Q: A phenylalanine sits in a loop beside a partly greasy, partly acidic helix on a Mucilaginibacter response regulator. How does a nanobody fit there?
The target: MKRILVIDDDEDLLEIFSLIFKDAGYNIVTSNHSETAQQIVEIGPDLVILDIRIAGSPQNGGEICSAIKQKFRDAPIPVLLISGETNISDIAFGCGADGFIKKPFDIDSLLTEIKHYFK
The starting nanobody: DVQLQESGGGLVQAGGSLRLSCAASGSFSRFYMVGWWRQAPGKEREFVARILGGSRAELADSVKGRFTISIDSAENTLALQMNRLKPEDTAVYYCFAYNDGRYWGQGTQVTVSS

Predicted complex (target, then binder):
Amino acid sequence: MKRILVIDDDEDLLEIFSLIFKDAGYNIVTSNHSETAQQIVEIGPDLVILDIRIAGSPQNGGEICSAIKQKFRDAPIPVLLISGETNISDIAFGCGADGFIKKPFDIDSLLTEIKHYFK
Amino acid sequence: DVQLQESGGGLVQAGGSLRLSCAASGSFSRFYMVGWWRQAPGKEREFVARILGGSRAELADSVKGRFTISIDSAENTLALQMNRLKPEDTAVYYCFAYNDGRYWGQGTQVTVSS
């Protein structure tokens, strides 16, 4: 069973992700605050979906993504950024993210797309 | 700037049926979740039914087996079919849509007389 970690400060969106990913057969872990790269190691996700802006957090998603990529250099874990910002592609490129999802997104398309990130 | 408009409310006898409709200025397929909430006088607004990801319907326990929620893609409307209505179903029914923005309709009155 593949594990997905979603980090976003929108509690309604986290609930929706939890329901749809669990229904699709994934093990889902959600967080409404930033997680350090070490905390993410301990969670052990197969995919990270990460909001660029996390309200009340001192770290942004680009910084967290860069830290994950450095921490998992030898056994990479895919990271998808998620944002409503127009510059999300530039941010994803700059932090080494494997891809990005622009808000608002189509849920069925998202479920199809994430399959490409699992071995 | 999504606008939602409910219709189909009215007065009905207990045991009767009503069909509520909600029209949107944009496609319902662009929302993570769409649904119906209701508010009776003196009570808080409560969940009735929702569709997640365009396909997964969830209904409140109090209406399971009596209500059905659906999206008509051709007409771009969200419908609530309400059967075997009870006086306790009397409320203003609101359409709701969520895609990082949260959009509410103006509401439609449903009154169920005994």

A: That is the target's F105. Numbering is sequential along each chain: residues discussed from 29 to 102 are the binder's, and all others are the target's. The binding effects here, like the structures, come from prediction rather than experiment.

Q: S29 in CDR1 grazes target D106, and N99 in CDR3 rests on P104. What does S29Y+N99L do to affinity?

A: It lowers predicted affinity, leaving no reliable pose. The bulkier side chains may crowd the target's loop.

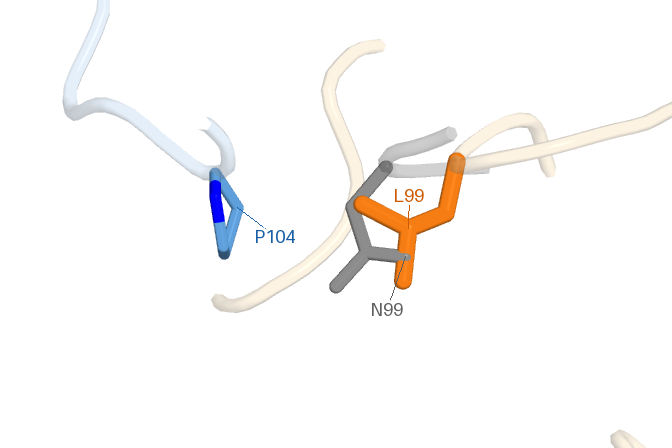
N99L beside target P104, with the old side chain gray, the new one orange and target residues blue. The close-ups each come from a single predicted structure, whose polar contacts are dashed; the text counts only contacts that most of the models share.

Q: G53 in CDR2 brushes target I107, while Y98 in CDR3 hydrogen-bonds to D10 and touches D12 and I16. Would I regret ordering G53L+Y98L?

A: Probably; predicted binding worsens, and the placement is uncertain. Leucine cannot make tyrosine's hydrogen bond, which may matter.

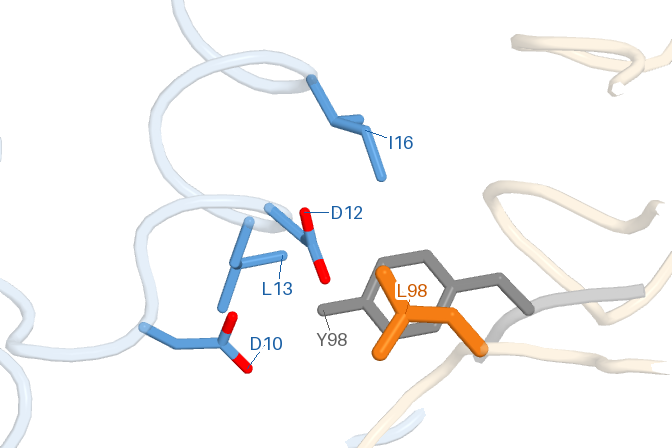
Y98L with target D10, D12, L13 and I16.

Q: G101 in CDR3 has no lasting contact. Pairing it with that same tyrosine swap, is Y98L+G101L enhancing, neutral or detrimental?

A: Detrimental in the prediction, again without a dependable pose. Suspicion falls on the shared Y98L.

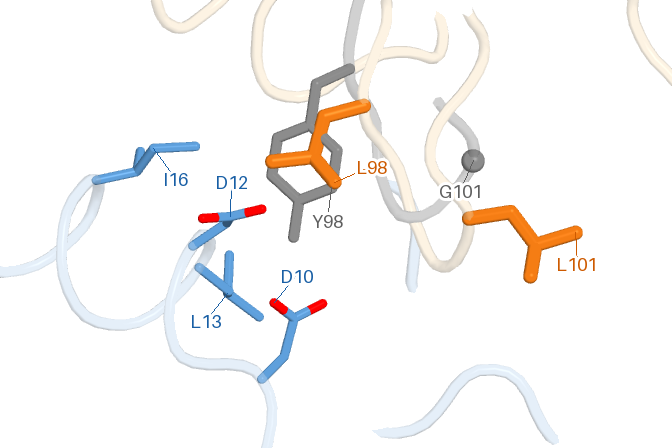
Y98L+G101L with target D10, D12, L13 and I16.

Q: Y32 in CDR1 nestles among target L13, I16, P104, F105 and I107, and N99 meets P104. Would Y32R+N99E leave binding unaffected?

A: No, it is predicted to drop, with no settled arrangement. Charges probably suit this nonpolar patch poorly.

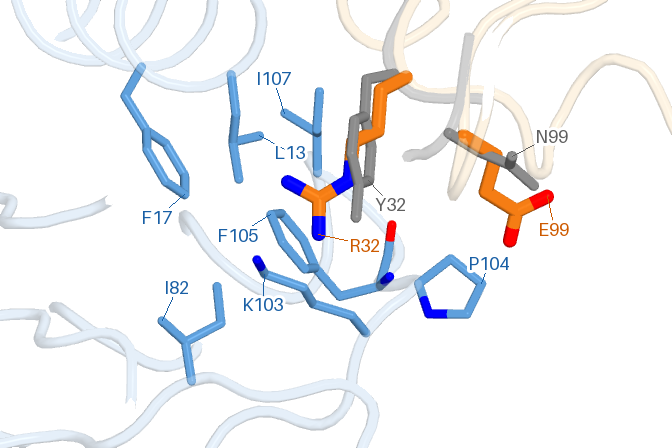
Y32R+N99E laid onto the earlier pose, near target L13, P104, F105 and I107.

Q: R50 in CDR2 forms a salt bridge with target E15, and S29 skims D106. Does S29G+R50Y lose or gain affinity?

A: It loses predicted affinity and cannot be placed reliably. Tyrosine lacks the charge to pair with E15, a plausible cost.

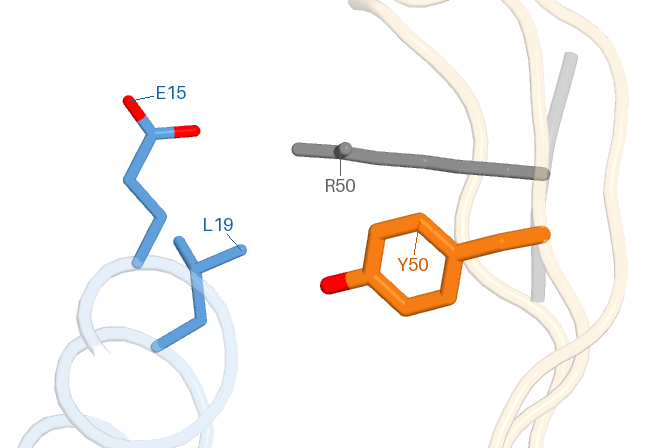
R50Y with target E15 and L19.

Q: G53 only brushes target I107, and G101 holds nothing steadily. How would you summarise G53L+G101L?

A: Greatly enhanced predicted binding, making this the best design so far. L53 lies against target I16, L19 and I20, and M33 now reaches D12, while Y98 leaves I16 and E58 nears the like-charged E15. L101 still has no stable contact. Covering the greasy helix face probably helps, though neither change is tested alone. Both earlier accompanied Y98L, which further implicates that swap.

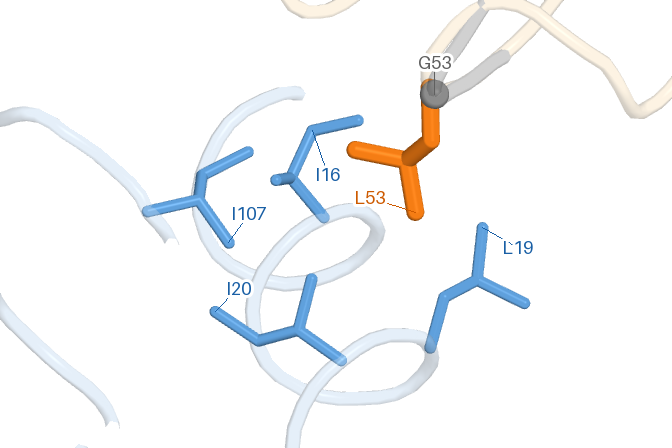
G53L with target I16, L19, I20 and I107, the old binder laid onto the new pose.

Q: Y98 now lies along target D10, D12 and L13, hydrogen-bonding to D10 and the L13 backbone. D100 pairs with K103 but sits near the acidic D10. What does Y98N+D100N do?

A: It sharply lowers predicted affinity, and no convincing pose emerges. Asparagine is probably too short to replace the tyrosine, and D100's charge goes too.

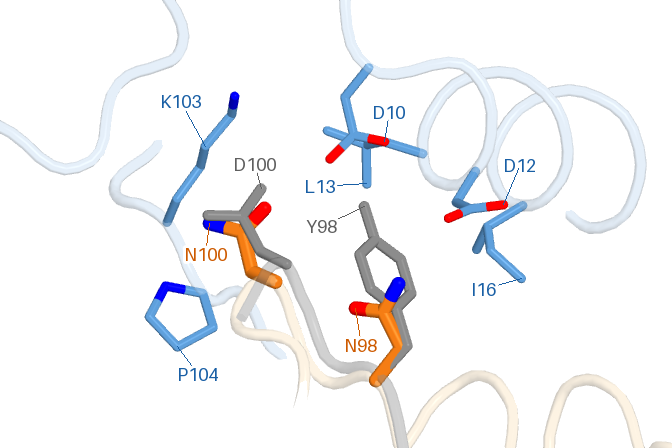
Y98N+D100N laid onto the earlier pose, near target D10, D12, L13 and K103.

Q: L53 covers target I16, L19 and I20, and D100 pairs with K103. Would I regret L53E+D100E?

A: Probably; predicted binding is far worse, with the placement unresolved. Burying a carboxylate against hydrophobic side chains is a likely penalty.

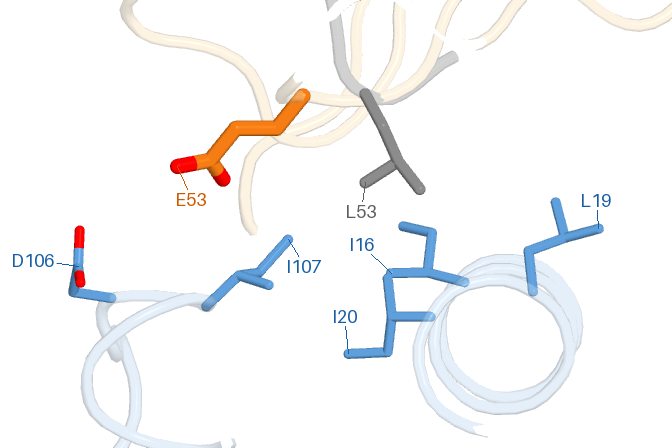
L53E with target I16, L19, I20 and I107.

Q: R56 in CDR2 touches target L19 and pairs with D23; R102 in CDR3 bridges D10 and D12. How would you classify R56K+R102H?

A: Strongly detrimental, as modelled. K56 merely grazes L19, H102 keeps only a hydrogen bond to D12, and L53 loses L19. The missing salt bridges probably contribute.

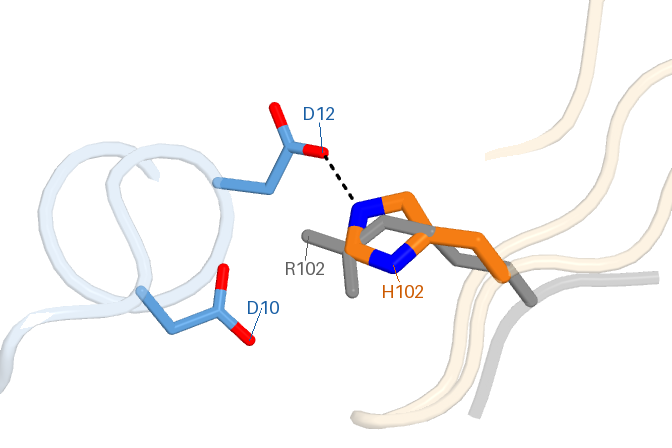
R102H with target D10 and D12.

Q: L52 in CDR2 leans on target L19, and L101 has no regular partner. Is binding unaffected by L52F+L101R?

A: No, it is predicted to fall steeply. F52 touches E15, I16 and L19, and R101 finds no partner. Y98 regains I16 but loses its bond to the L13 backbone, L53 loses I16, and M33 loses D12. The larger ring may displace its neighbours.

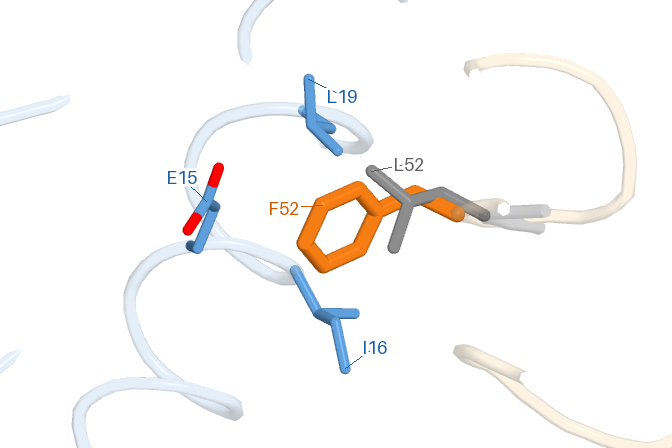
L52F with target E15, I16 and L19.

Q: With L52 on target L19 and R102 bridging D10 and D12, does L52F+R102M lose or gain affinity?

A: It loses heavily in the prediction, and its position is uncertain. Methionine cannot pair with the aspartates, though F52 may share the blame.

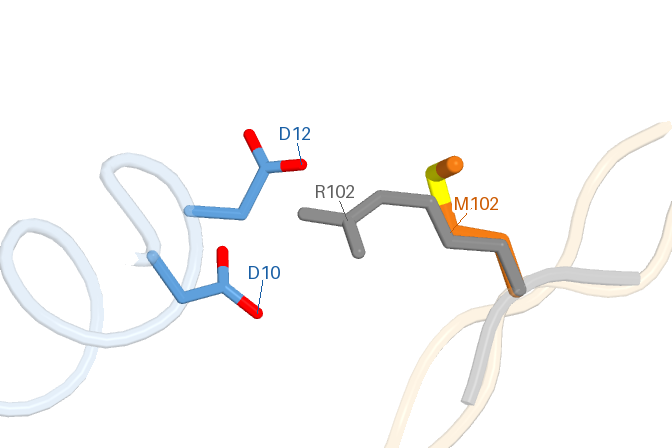
R102M laid onto the earlier pose, near target D10 and D12.

Q: M33 in CDR1 touches target D12, and D100 sits between K103 and D10. What is the binding consequence of M33I+D100G?

A: Enhanced predicted binding, so this becomes the best design so far. I33 contacts both D12 and I16, while G100 just skims D10 and K103. L52 trades L19 for E15, N99 settles on P104, and Y32 leaves L13. Added nonpolar contact and relief from repulsion with D10 may outweigh the lost salt bridge.

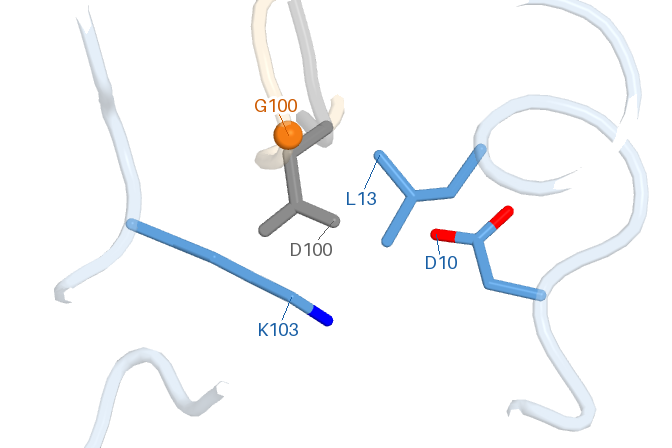
D100G with target D10, L13 and K103.

Q: R50 pairs with target E15, and Y98 bonds to D10 and the L13 backbone. What does R50Y+Y98D do?

A: It greatly lowers predicted affinity, leaving no trustworthy pose. Removing a positive charge and adding a negative one probably clashes with this acidic stretch.

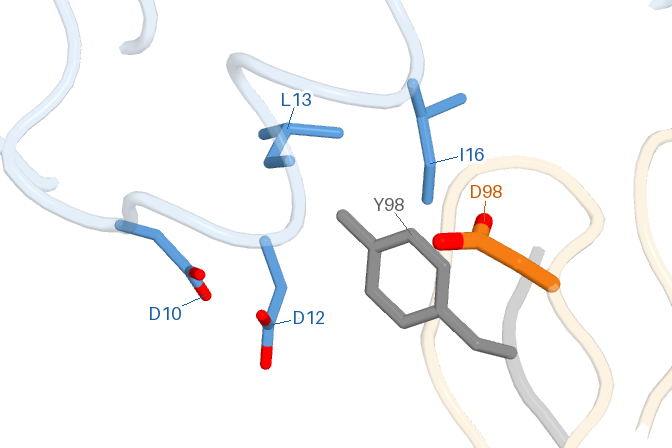
Y98D with target D10, D12, L13 and I16.

Q: L53 spans target I16, L19 and I20, and G100 skims D10 and K103. Would I regret L53V+G100S?

A: Not really; predicted binding is about the same, and the best design so far stays. V53 touches I16 and I107, S100 meets K103, and L52 recovers L19. A smaller aliphatic residue seems tolerable, perhaps because its neighbour compensates.

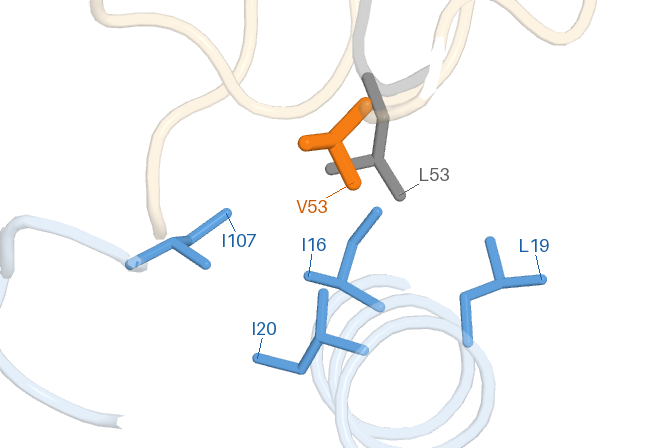
L53V with target I16, L19, I20 and I107.

Q: Y32 contacts target I16, F105 and I107 and hydrogen-bonds to the F105 backbone; Y98 holds D10, D12 and L13. How would you classify Y32W+Y98R?

A: Strongly detrimental, by prediction. W32 adds L13 but loses the backbone bond. R98 pairs with D10 and touches L13, without bonding to its backbone. R50 takes D12 from R102, and L52 reaches I16. The tyrosines' precise hydrogen bonds may matter more than added bulk or charge.

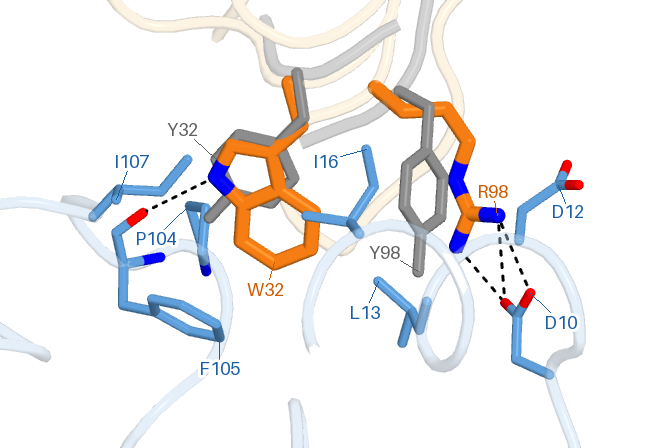
Y32W+Y98R with target D10, L13, I16, F105 and I107.

Q: I33 rests on target D12 and I16, and N99 on P104. Would I33K+N99I leave binding unaffected?

A: No, it is expected to drop. K33 forms salt bridges with D12 and E15, bonds to the D12 backbone and touches I16. I99 keeps P104, while L52 loses E15. These contacts do not readily explain the decline.

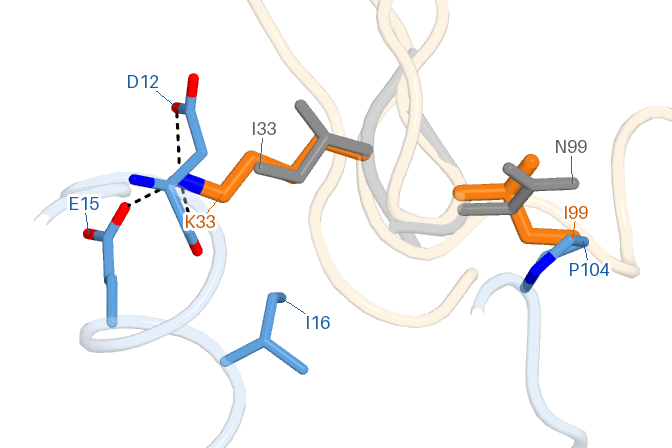
I33K+N99I with target D12, E15, I16 and P104.

Q: L53 covers target I16, L19 and I20, and L101 now grazes P104. Does L53Y+L101I lose or gain affinity?

A: It loses predicted affinity. Y53 touches I20 and I107, giving up I16 and L19, while I101 still grazes P104. The ring may fit the helix less snugly.

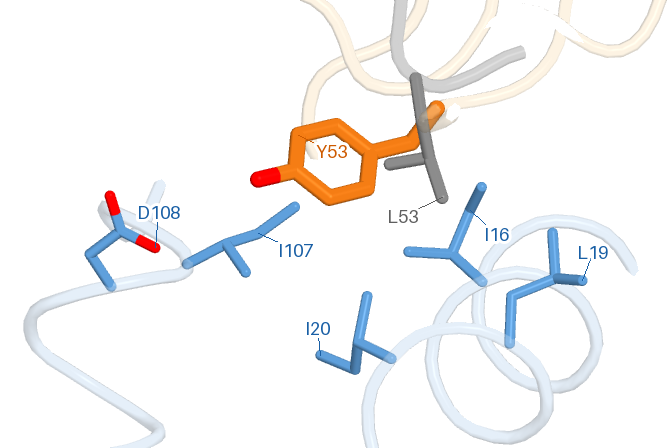
L53Y with target I16, L19, I20 and I107.

Q: L101 brushes target P104, and R102 bridges D10 and D12. How would you summarise L101V+R102M?

A: Much reduced predicted binding. V101 has no lasting contact, and M102 only brushes D12. Losing the arginine's charge pairing is the likelier cause.

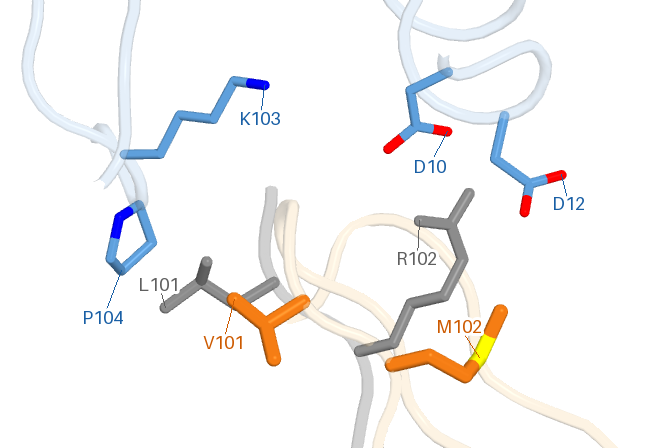
L101V+R102M with target D10, D12, K103 and P104.

Q: Y98 and R102 both engage target D10 and D12, with Y98 also holding L13. What does Y98T+R102Y do?

A: It lowers predicted affinity sharply. T98 makes no steady contact, although Y102 hydrogen-bonds to both aspartates. Y32 gains L13, R50 gains D12, and L52 gains I16. These apparently cannot replace the original tyrosine and arginine.

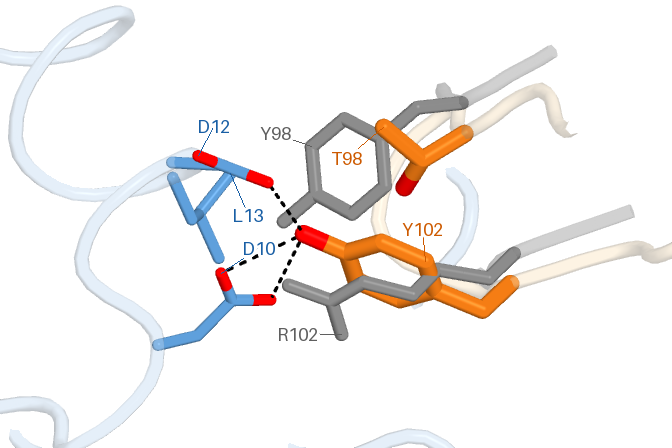
Y98T+R102Y with target D10, D12 and L13.

Q: Which design is best overall?

A: The one carrying M33I+G53L+D100G+G101L, with a confidently modelled interface and far better predicted binding than the start.
Its sequence: DVQLQESGGGLVQAGGSLRLSCAASGSFSRFYIVGWWRQAPGKEREFVARILLGSRAELADSVKGRFTISIDSAENTLALQMNRLKPEDTAVYYCFAYNGLRYWGQGTQVTVSS

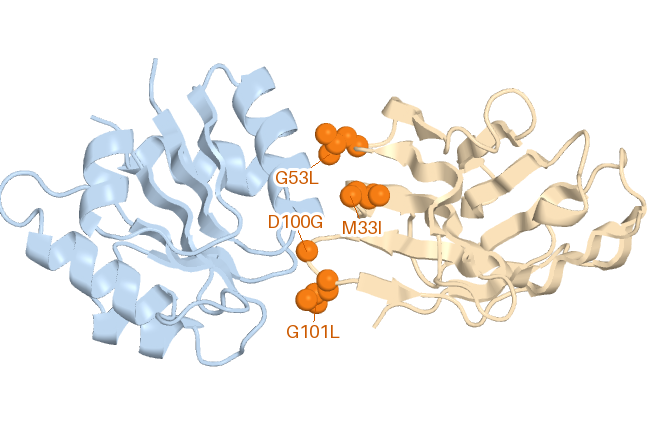
The final complex, target pale blue and binder pale orange, with side chains that differ from the start as orange spheres.

Q: What does this target want from a binder?

A: The predictions favor aliphatic side chains against its helix: isoleucine at 33 on I16, and leucine, or perhaps valine, at 53 on the patch around I16, L19 and I20. They favor tyrosines at 32 and 98, combining ring contact with hydrogen bonds to the F105 backbone and to D10 and the L13 backbone. Arginine at 50 suits E15, arginine at 102 suits D10 and D12, and a small, uncharged residue suits 100.

Since changes came in pairs, individual roles remain inferences. The predictions discourage replacing Y98 or R102, placing acids near the aspartates, putting charge on the hydrophobic patch, and adding aromatic bulk at 52 or 53. Extra contacts alone do not ensure better predicted binding.